Shaping a nanobody against a phosphate ABC transporter substrate-binding protein

How does a binder hold on to a surface made mostly of loops, where positively charged side chains and exposed backbone lie among hydrophobic residues? It must cover the nonpolar parts without leaving polar groups cut off from both water and a partner. That is the problem at this site on a phosphate ABC transporter substrate-binding protein from Betaproteobacteria. All structures and changes in binding described here are computed predictions, not laboratory measurements.

The target sequence is: MGYLPRLLLLLHIALASGGAQADLVVVTSQKSGIEHLSRQEVVNLYMGRLRTNTAGNAATPLDLAVDTPERVEFYRLLVNKESADIKAYWSRLVFSGGARPPQSAENIDELIRMISQTPGLVGYLPRKQLDNRLKVIYEFSVSP

The starting nanobody is: EVQLVESGGGLVQAGGSLRLSCVASGISLSGKLLAWYRQPPGNERDWVATIGDRSINYADSVKGRFTVSRDNAKNTLYLQMNSLEPEDTATYYCWDPDTFIWGQGTLVTVSS

The predicted pose of the binder on its target:
């Protein structure tokens, strides 16, 4: 009898936490010469295909830490892949001596600080966490 | 192992010039986004300049006095510093954002 109300509460909390949608934007420094990227340019950047020739400007992608919900949603939106698939992709590419995975900022505040300090860094974050030192260079389609 | 090694720092009088070098090993610098930072004594690191394939950006405090360049054959990044001021006194670092590798730094001291 004493565990049934607590089990129902935990179930309701778990169900409520599973419905969040990210409104992610891809950003760079206000001082960067990059004004916009196409979806394919973002894919090429984050999947290690192009690092230095995006629209005549070199760009370096930053990730968020692996366990960050925003990172999981970013790769699902960008390439329709789960975290394990992304890890496997990079394991193969690094072993063959090609490209390195993006370096990770520990959290969104660190991401903003790093991008704002070094023009040419590219990152992603929720739109509601935009800082005036950043500009949006790509927007995912928002689904209702 | 990726390494960046800065050199060319020293003592110079105000109004003078220095050229800093950053030699890379373990990576090619060709076409990469790279940056110069500096850390004044007792202060945090400040961004100085960023060089990409076709673009270079400078901090306002150094624009017109500092020039970044790259020699791909020598795998070397340069910072030419002209019209130096005492406020330019700092340890200067090159940085590769792709690897998060910093050099060890080279000290520049500008005397009055």
């Amino acid at each position: 009898m004493g565990y049934l109300p607590r089990l129902l509460l935990l179930l309701h909390i778990a169900l409520a936490s599973g419905g969040a949608q990210a409104d992610l934007v891809v950003v760079t420094s206000q001082k960067s010469g990059i004004e916009h990227l196409s979806r394919q340019e973002v894919v090429n950047l984050y999947m290690g295909r192009l690092r230095t020739n995006t629209a005549g400007n070199a760009a370096t992608p930053l990730d968020l830490a692996v366990d960050t919900p925003e990172r999981v949603e970013f790769y699902r939106l960008l390439v329709n892949k789960e975290s394990a698939d992304i890890k496997a992709y990079w394991s193969r590419l690094v072993f063959s001596g090609g490209a390195r995975p993006p370096q990770s900022a520990e959290n969104i505040d660190e991401l903003i600080r790093m991008i704002s300090q070094t023009p040419g860094l590219v990152g992603y974050l929720p739109r509601k966490q935009l800082d005036n030192r950043l500009k949006v260079i790509y927007e995912f389609s928002v689904s209702p | 192992e990726v390494q960046l090694v800065e050199s060319g720092g020293g003592l110079v009088q105000a109004g003078g010039s220095l050229r800093l070098s950053c030699v890379a090993s373990g990576i090619s610098l060709s076409g990469k986004l790279l940056a110069w930072y500096r850390q004044p004594p007792g202060n945090e690191r400040d961004w100085v300049a960023t060089i990409g394939d076709r673009s270079i950006n400078y901090a306002d405090s150094v624009k017109g006095r500092f020039t970044v360049s790259r020699d791909n054959a020598k795998n070397t990044l340069y910072l030419q510093m002209n019209s130096l001021e005492p406020e330019d006194t700092a340890t200067y670092y090159c940085w590769d954002p792709d690897t998060f590798i910093w050099g060890q730094g080279t000290l520049v001291t500008v005397s009055s």

At the start, the binder's CDR3 loop sets Trp95 against target Met114, Thr118 and Leu121, and Phe100 against target Leu62, Gln103, Ser104 and Met114. In the binder's framework, Tyr37 hydrogen bonds to target Thr118 and the backbone of target Gln117, while Trp47 lies against target Lys31, Gln117 and Pro119. Each design edits the current lead, the best binder so far.

The first design changes Gly31 to Lys and Lys32 to Glu in CDR1, and Asp98 to Gly in CDR3. The predicted effect is positive. Binder Asp98 gives up a salt bridge with target Arg51 and a hydrogen bond to target Thr60, but Glu32 takes over the salt bridge from a position that had no steady contact. The new Lys31 only grazes that arginine, and binder Pro97 and Thr99 loosen from target Thr60 and Arg100, respectively. The arginine may be better served from CDR1, though this design cannot separate the edits. All three are carried forward in the current lead.

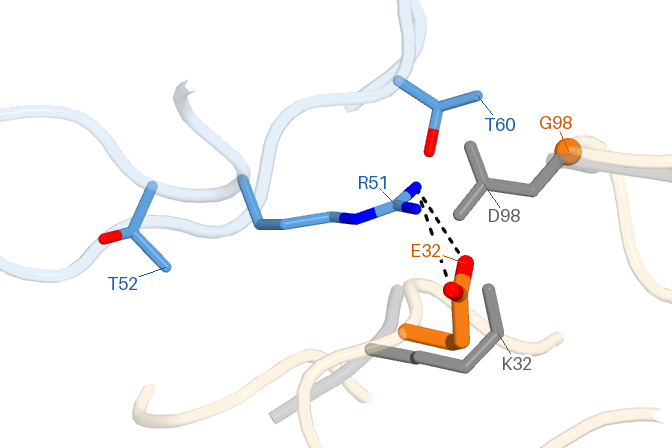
Asp98 to Gly and Lys32 to Glu, with old side chains in gray, new ones in orange, and target Arg51, Thr52 and Thr60 in blue. Throughout, dashed lines are the polar contacts of just the one model drawn; the description keeps to bonds found in a majority of the models.

Next come Leu33 to Arg in CDR1, with Arg54 to Tyr and Ser55 to Ala in CDR2. The modelled interface deteriorates sharply, and no reliable binding arrangement emerges. In the lead, binder Leu33 rests on target Ala58, Thr60 and Gly120, and binder Arg54 on target Gly56. Burying a charge in the leucine's place is one plausible cause.

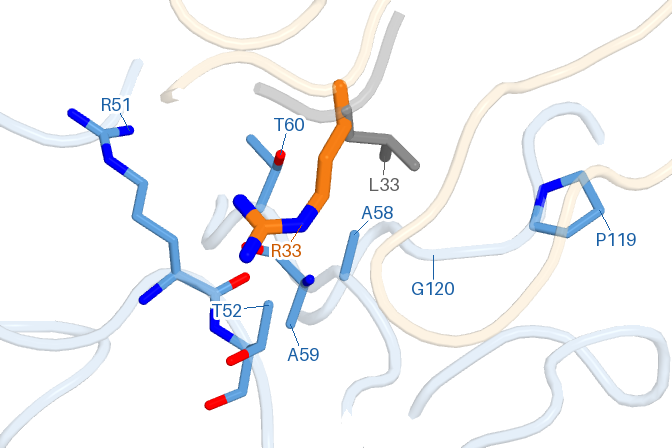
Leu33 to Arg, laid onto the lead's pose, near target Ala58, Thr60 and Gly120.

Phe100 to Val, made alone, has a strongly negative predicted effect. The binder can no longer be placed with confidence. Valine is hydrophobic but short, and probably cannot cover the patch that the ring spans between target Leu62 and Met114.

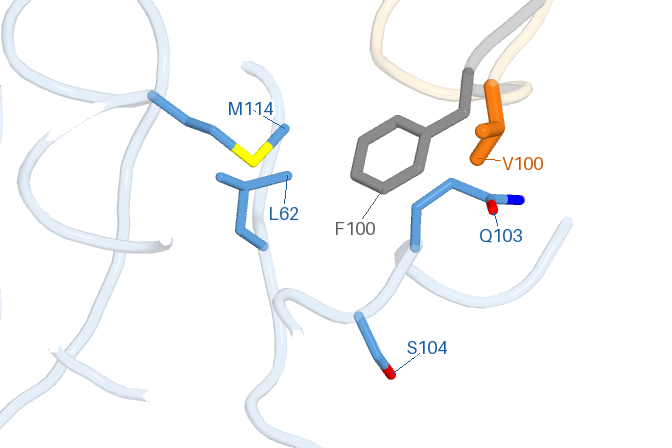
Phe100 to Val, laid onto the lead's pose, with target Leu62, Gln103, Ser104 and Met114.

With Glu32 to Leu, Asp53 to Glu and Phe100 to Thr, the modelled interface deteriorates greatly. The binder shifts, its Leu32 touches target Arg51 without pairing the charge, and its Thr100 finds no lasting partner. Binder position 53 stays at the margin. The salt bridge and the aromatic packing vanish together, so either loss could contribute.

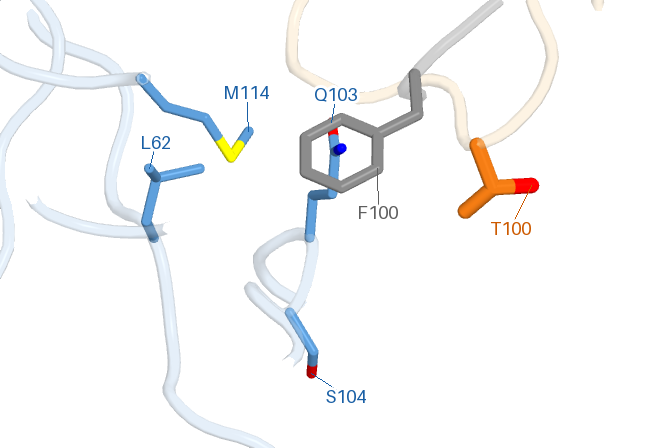
Phe100 to Thr beside target Leu62, Gln103, Ser104 and Met114.

The next design changes Gly98 to Asp, and the predicted effect is strongly negative. The binder adopts a different pose, in which Asp98 forms a salt bridge with target Lys87 instead of its original partner, target Arg51. Glycine therefore matters once the binder carries Lys31 and Glu32. Perhaps two acidic side chains cannot comfortably share the space by that arginine.

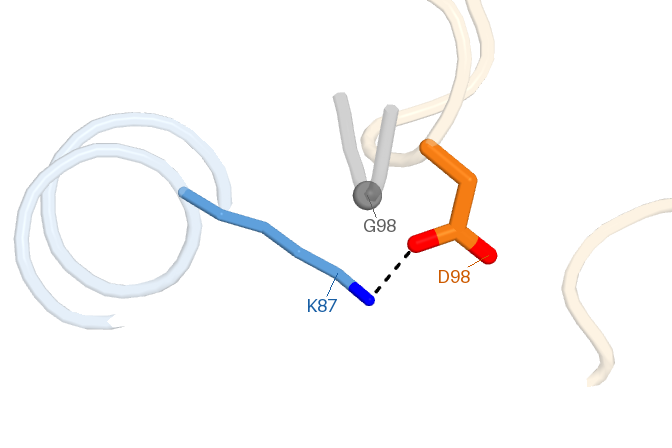
Gly98 to Asp near target Lys87, with the old binder laid onto the new pose.

Gly26 to His and Ile27 to Thr in CDR1 are combined with Ser55 to Lys. The modelled interface deteriorates severely. As the pose shifts, binder positions 26 and 27 lose their faint contact with target Arg100, while binder Lys55 settles against target Asn57. These small contact changes do not explain so large a loss.

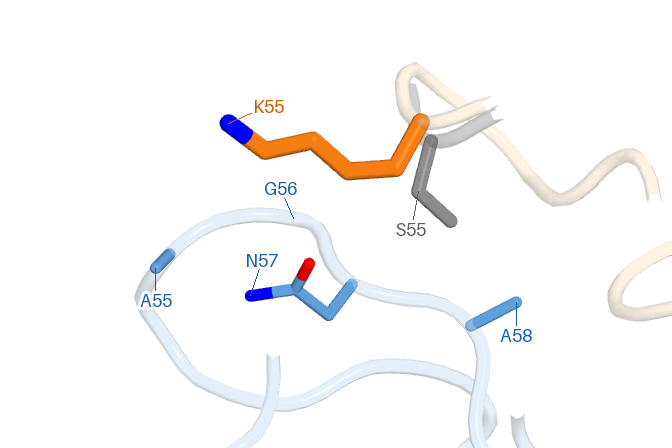
Ser55 to Lys beside target Ala55, Gly56, Asn57 and Ala58.

For Leu33 to Phe, the predicted effect is large and negative. No dependable pose is found. Both residues are hydrophobic, so shape is the likely issue: a rigid ring may not fit where leucine meets target Ala58, Thr60 and Gly120.

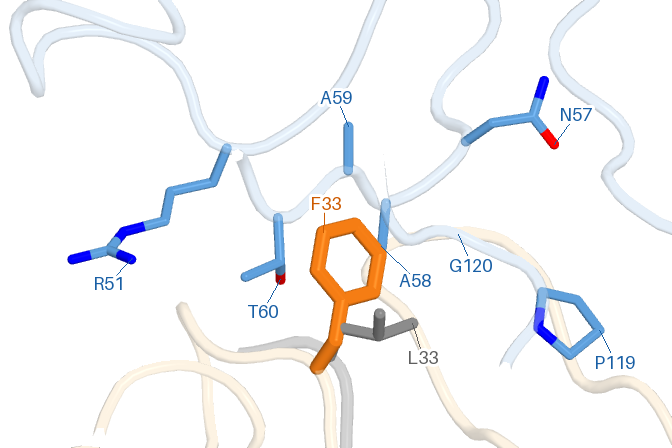
Leu33 to Phe, laid onto the lead's pose, near target Ala58, Thr60 and Gly120.

Leu33 to Met leaves the modelled interface about as good as before. The flexible methionine keeps leucine's partners and also reaches target Leu121. Binder Thr50 gains a hydrogen bond to the backbone of target Pro119, and binder Pro97 regains target Thr60, while binder Asn57 leaves target Pro119. Added contacts need not bring a net benefit, and the lead keeps leucine.

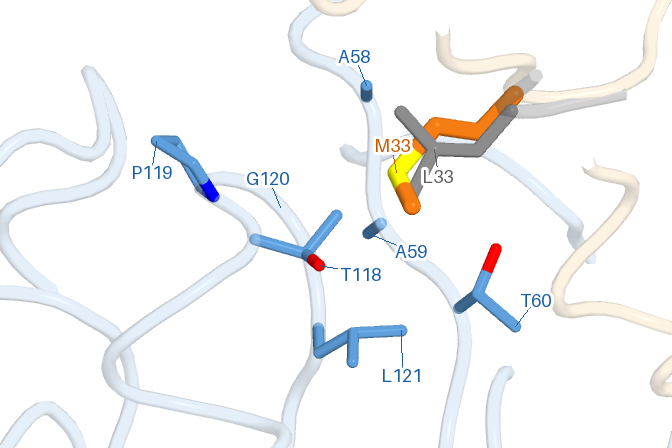
Leu33 to Met among target Ala58, Thr60, Gly120 and Leu121.

Changing Gly98 to Thr makes the modelled interface deteriorate steeply, leaving the binder's placement uncertain. The glycine only brushes target Thr60, Pro101 and Gln103, so its contacts offer little explanation. It may permit a loop conformation that a side chain hinders, especially one branched close to the backbone.

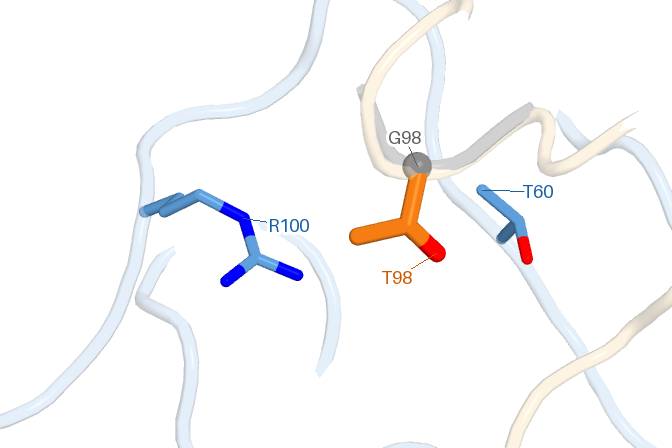
Gly98 to Thr near target Thr60 and Arg100.

Another design joins Leu33 to Val, Thr50 to Gln and Ser55 to Ala. Its predicted effect is strongly negative, with no trustworthy pose. Valine may fall short of leucine's partners, and glutamine may crowd target Thr118 and Pro119, which binder Thr50 only skims. Neither idea is tested separately.

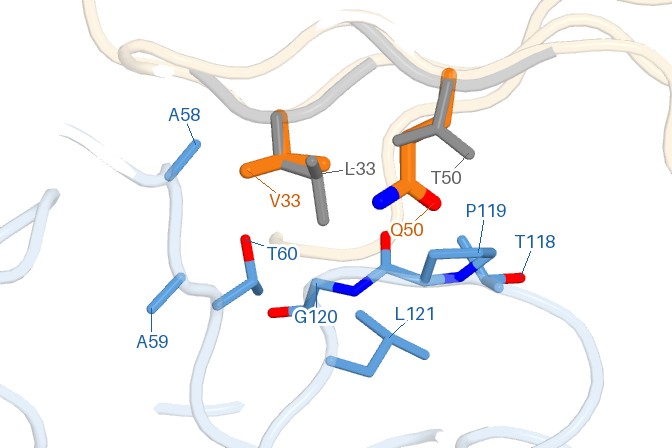
Leu33 to Val and Thr50 to Gln, laid onto the lead's pose, near target Ala58, Thr60, Thr118 and Pro119.

Ser55 to Thr, Thr99 to Asn and Phe100 to Asn follow, and the modelled interface deteriorates greatly. In a shifted pose, binder Asn99 hydrogen bonds to target Arg51, binder Asn100 to the backbone of target Pro101, and binder Thr50 to target Thr118. However, the ring's packing against target Leu62 and Met114 is gone, binder Tyr37 loses its bond to target Thr118, and binder Trp47 leaves target Pro119. New hydrogen bonds largely replace bonds to water, which may be why they fail to compensate.

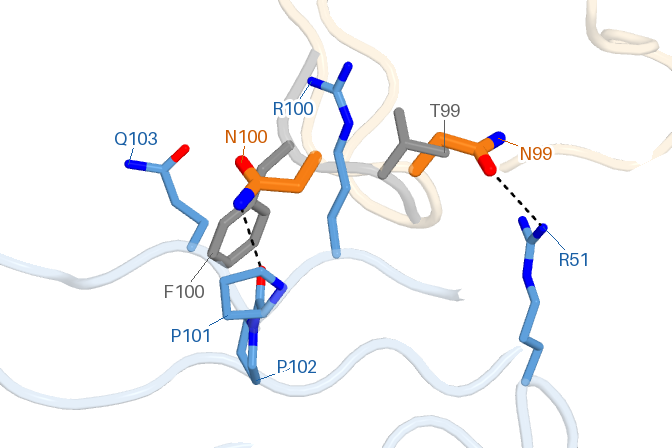
Phe100 to Asn and Thr99 to Asn near target Arg51, Pro101 and Gln103, with the old binder laid onto the new pose.

Together, Gly52 to Thr, Ser55 to Leu and Phe100 to Asn have a heavily negative predicted effect. The complex is too uncertain to read contacts from. In the lead, binder Gly52 and Ser55 lightly touch the target loop around Ala58. Added bulk there could hurt, although losing the ring is the better supported explanation.

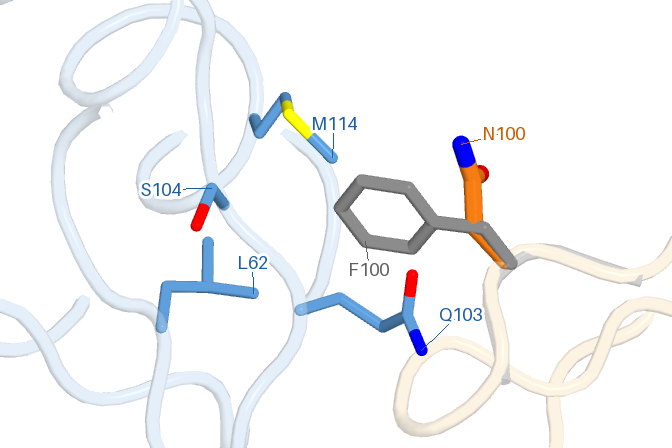
Phe100 to Asn, laid onto the lead's pose, with target Leu62, Gln103, Ser104 and Met114.

When the edits are Glu32 to Lys, Thr99 to His and Phe100 to Tyr, the modelled interface deteriorates drastically. No convincing pose remains. Lysine would put a positive charge where glutamate paired with target Arg51, and tyrosine would bring a hydroxyl to a partly hydrophobic patch. Whether tyrosine alone is tolerated remains unknown.

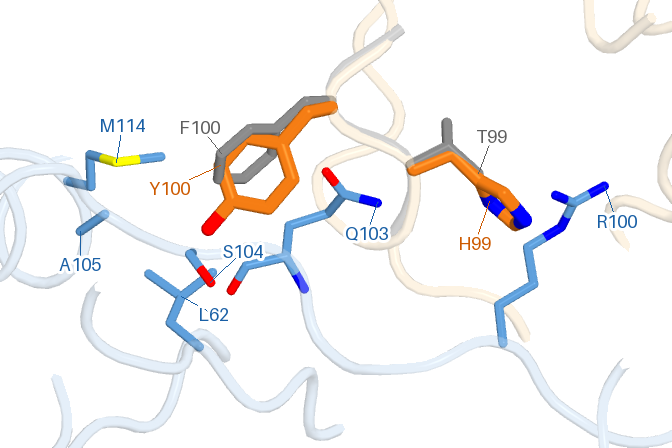
Phe100 to Tyr and Thr99 to His, laid onto the lead's pose, near target Leu62, Arg100, Gln103 and Met114.

The predicted effect of Glu32 to Asp, Leu33 to Arg and Gly98 to Pro is strongly negative, and the binder finds no clear placement. Each edit offers a possible reason: aspartate shortens the reach to target Arg51, arginine puts charge into a packing position, and proline constrains a flexible backbone.

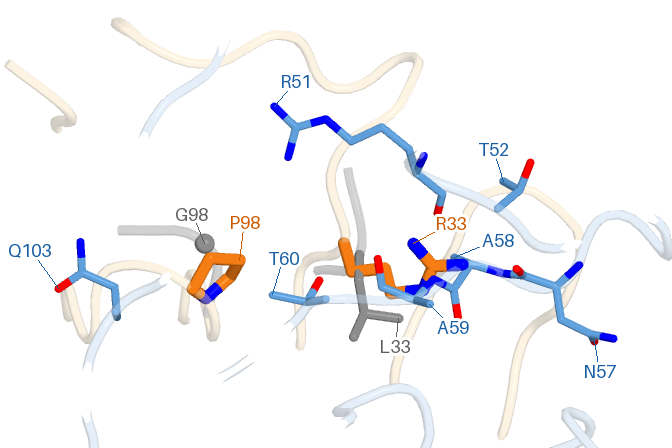
Leu33 to Arg and Gly98 to Pro, laid onto the lead's pose, near target Arg51, Ala58, Thr60 and Gln103.

Within CDR3, one design changes Gly98 to Asp, Thr99 to Asn and Phe100 to Asn. The modelled interface deteriorates severely, with no reliable pose. A wholly polar stretch replaces both the glycine and the ring that covers target Leu62 and Met114. The result fits the earlier single edits at binder positions 98 and 100.

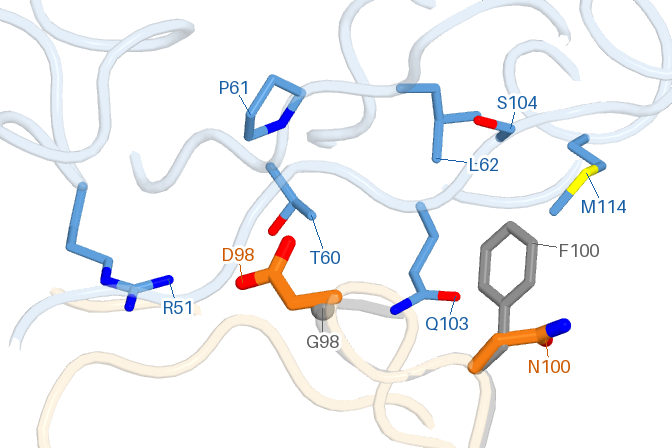
Phe100 to Asn and Gly98 to Asp, laid onto the lead's pose, near target Arg51, Thr60, Leu62 and Met114.

In CDR2, Asn57 to Gln is made alone, and the modelled interface improves. The asparagine lies against target Pro119, whereas glutamine hydrogen bonds to the backbone of target Lys31 and rests against target Ser32. The amide chemistry is unchanged, so the extra methylene probably supplies the reach to this target loop. The edit is carried forward into the current lead.

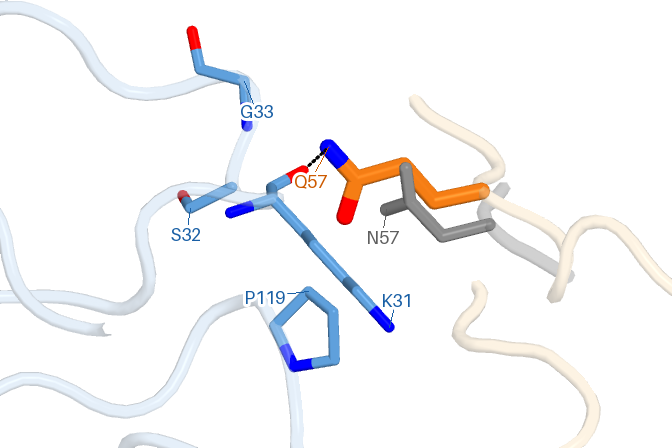
Asn57 to Gln with target Lys31, Ser32, Gly33 and Pro119.

On this lead, Phe100 to Leu has a strongly negative predicted effect. Leucine keeps contact with target Gln103 but loses target Leu62, Ser104 and Met114, and binder Gln57 slips off target Ser32. Even a sizeable aliphatic side chain seems unable to stand in for the broad, flat ring.

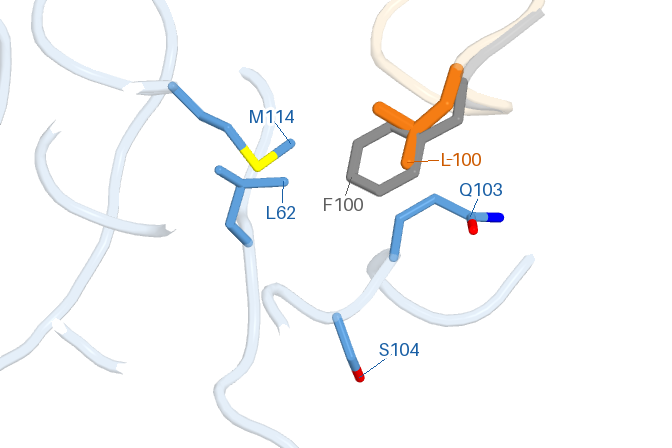
Phe100 to Leu beside target Leu62, Gln103, Ser104 and Met114.

With Gly98 to Gln, the modelled interface deteriorates, though less steeply than with other replacements of this glycine. Glutamine makes only glancing contacts, including with target Arg51, Thr60 and Arg100, and binder Gln57 loses its packing against target Ser32. Since glutamine is larger than threonine or aspartate, bulk alone cannot explain the pattern. Lost backbone freedom may be the shared cost.

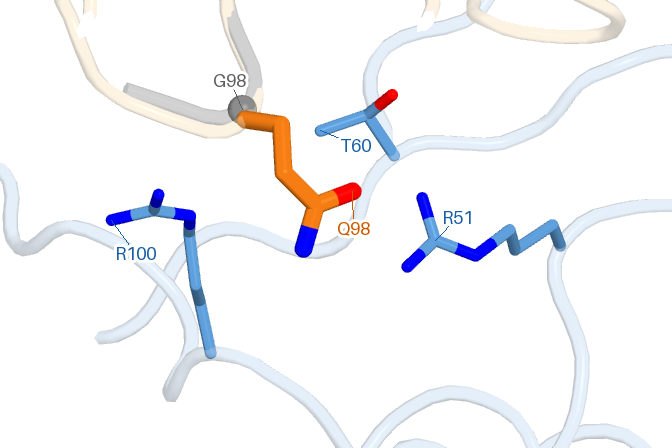
Gly98 to Gln near target Arg51, Thr60 and Arg100.

The best design overall carries Gly31 to Lys, Lys32 to Glu, Asn57 to Gln and Asp98 to Gly. Its modelled interface improves greatly on the start and is predicted with moderate confidence.

Its sequence is: EVQLVESGGGLVQAGGSLRLSCVASGISLSKELLAWYRQPPGNERDWVATIGDRSIQYADSVKGRFTVSRDNAKNTLYLQMNSLEPEDTATYYCWDPGTFIWGQGTLVTVSS

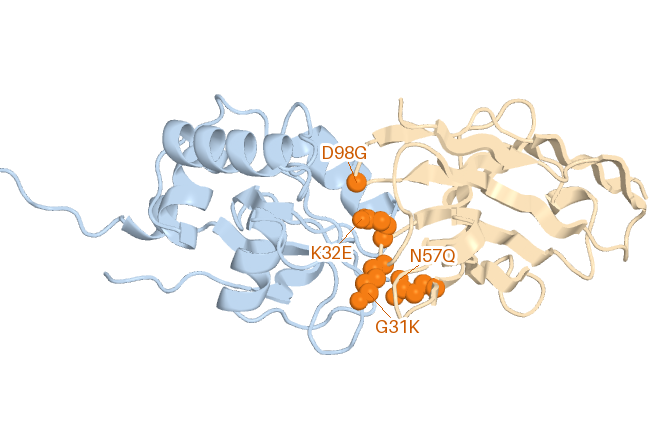
The whole final complex, with the target in pale blue, the binder in pale orange, and side chains that differ from the start as orange spheres.

Against this target, the predictions favor a hydrophobic centre with well matched shapes. Binder Phe100 covers target Leu62, Gln103, Ser104 and Met114, and binder position 33 takes leucine or methionine against target Ala58 and Gly120. The binder's Trp95, Pro97, Tyr37 and Trp47 engage the target stretch from Met114 to Leu121, although no edit tests them. Around this centre, the favored binder has Glu32 to pair with target Arg51, Gln57 to reach the backbone of target Lys31, and glycine at position 98. Its Arg54 and Ser55 lie along target Gly56 and Asn57.

The predictions argue against smaller or polar replacements for binder Phe100, a ring or probably a charge at position 33, and a side chain at position 98 alongside Glu32. They favor adding a hydrogen bond where the hydrophobic centre stays intact, and disfavor trading that packing for polar contacts.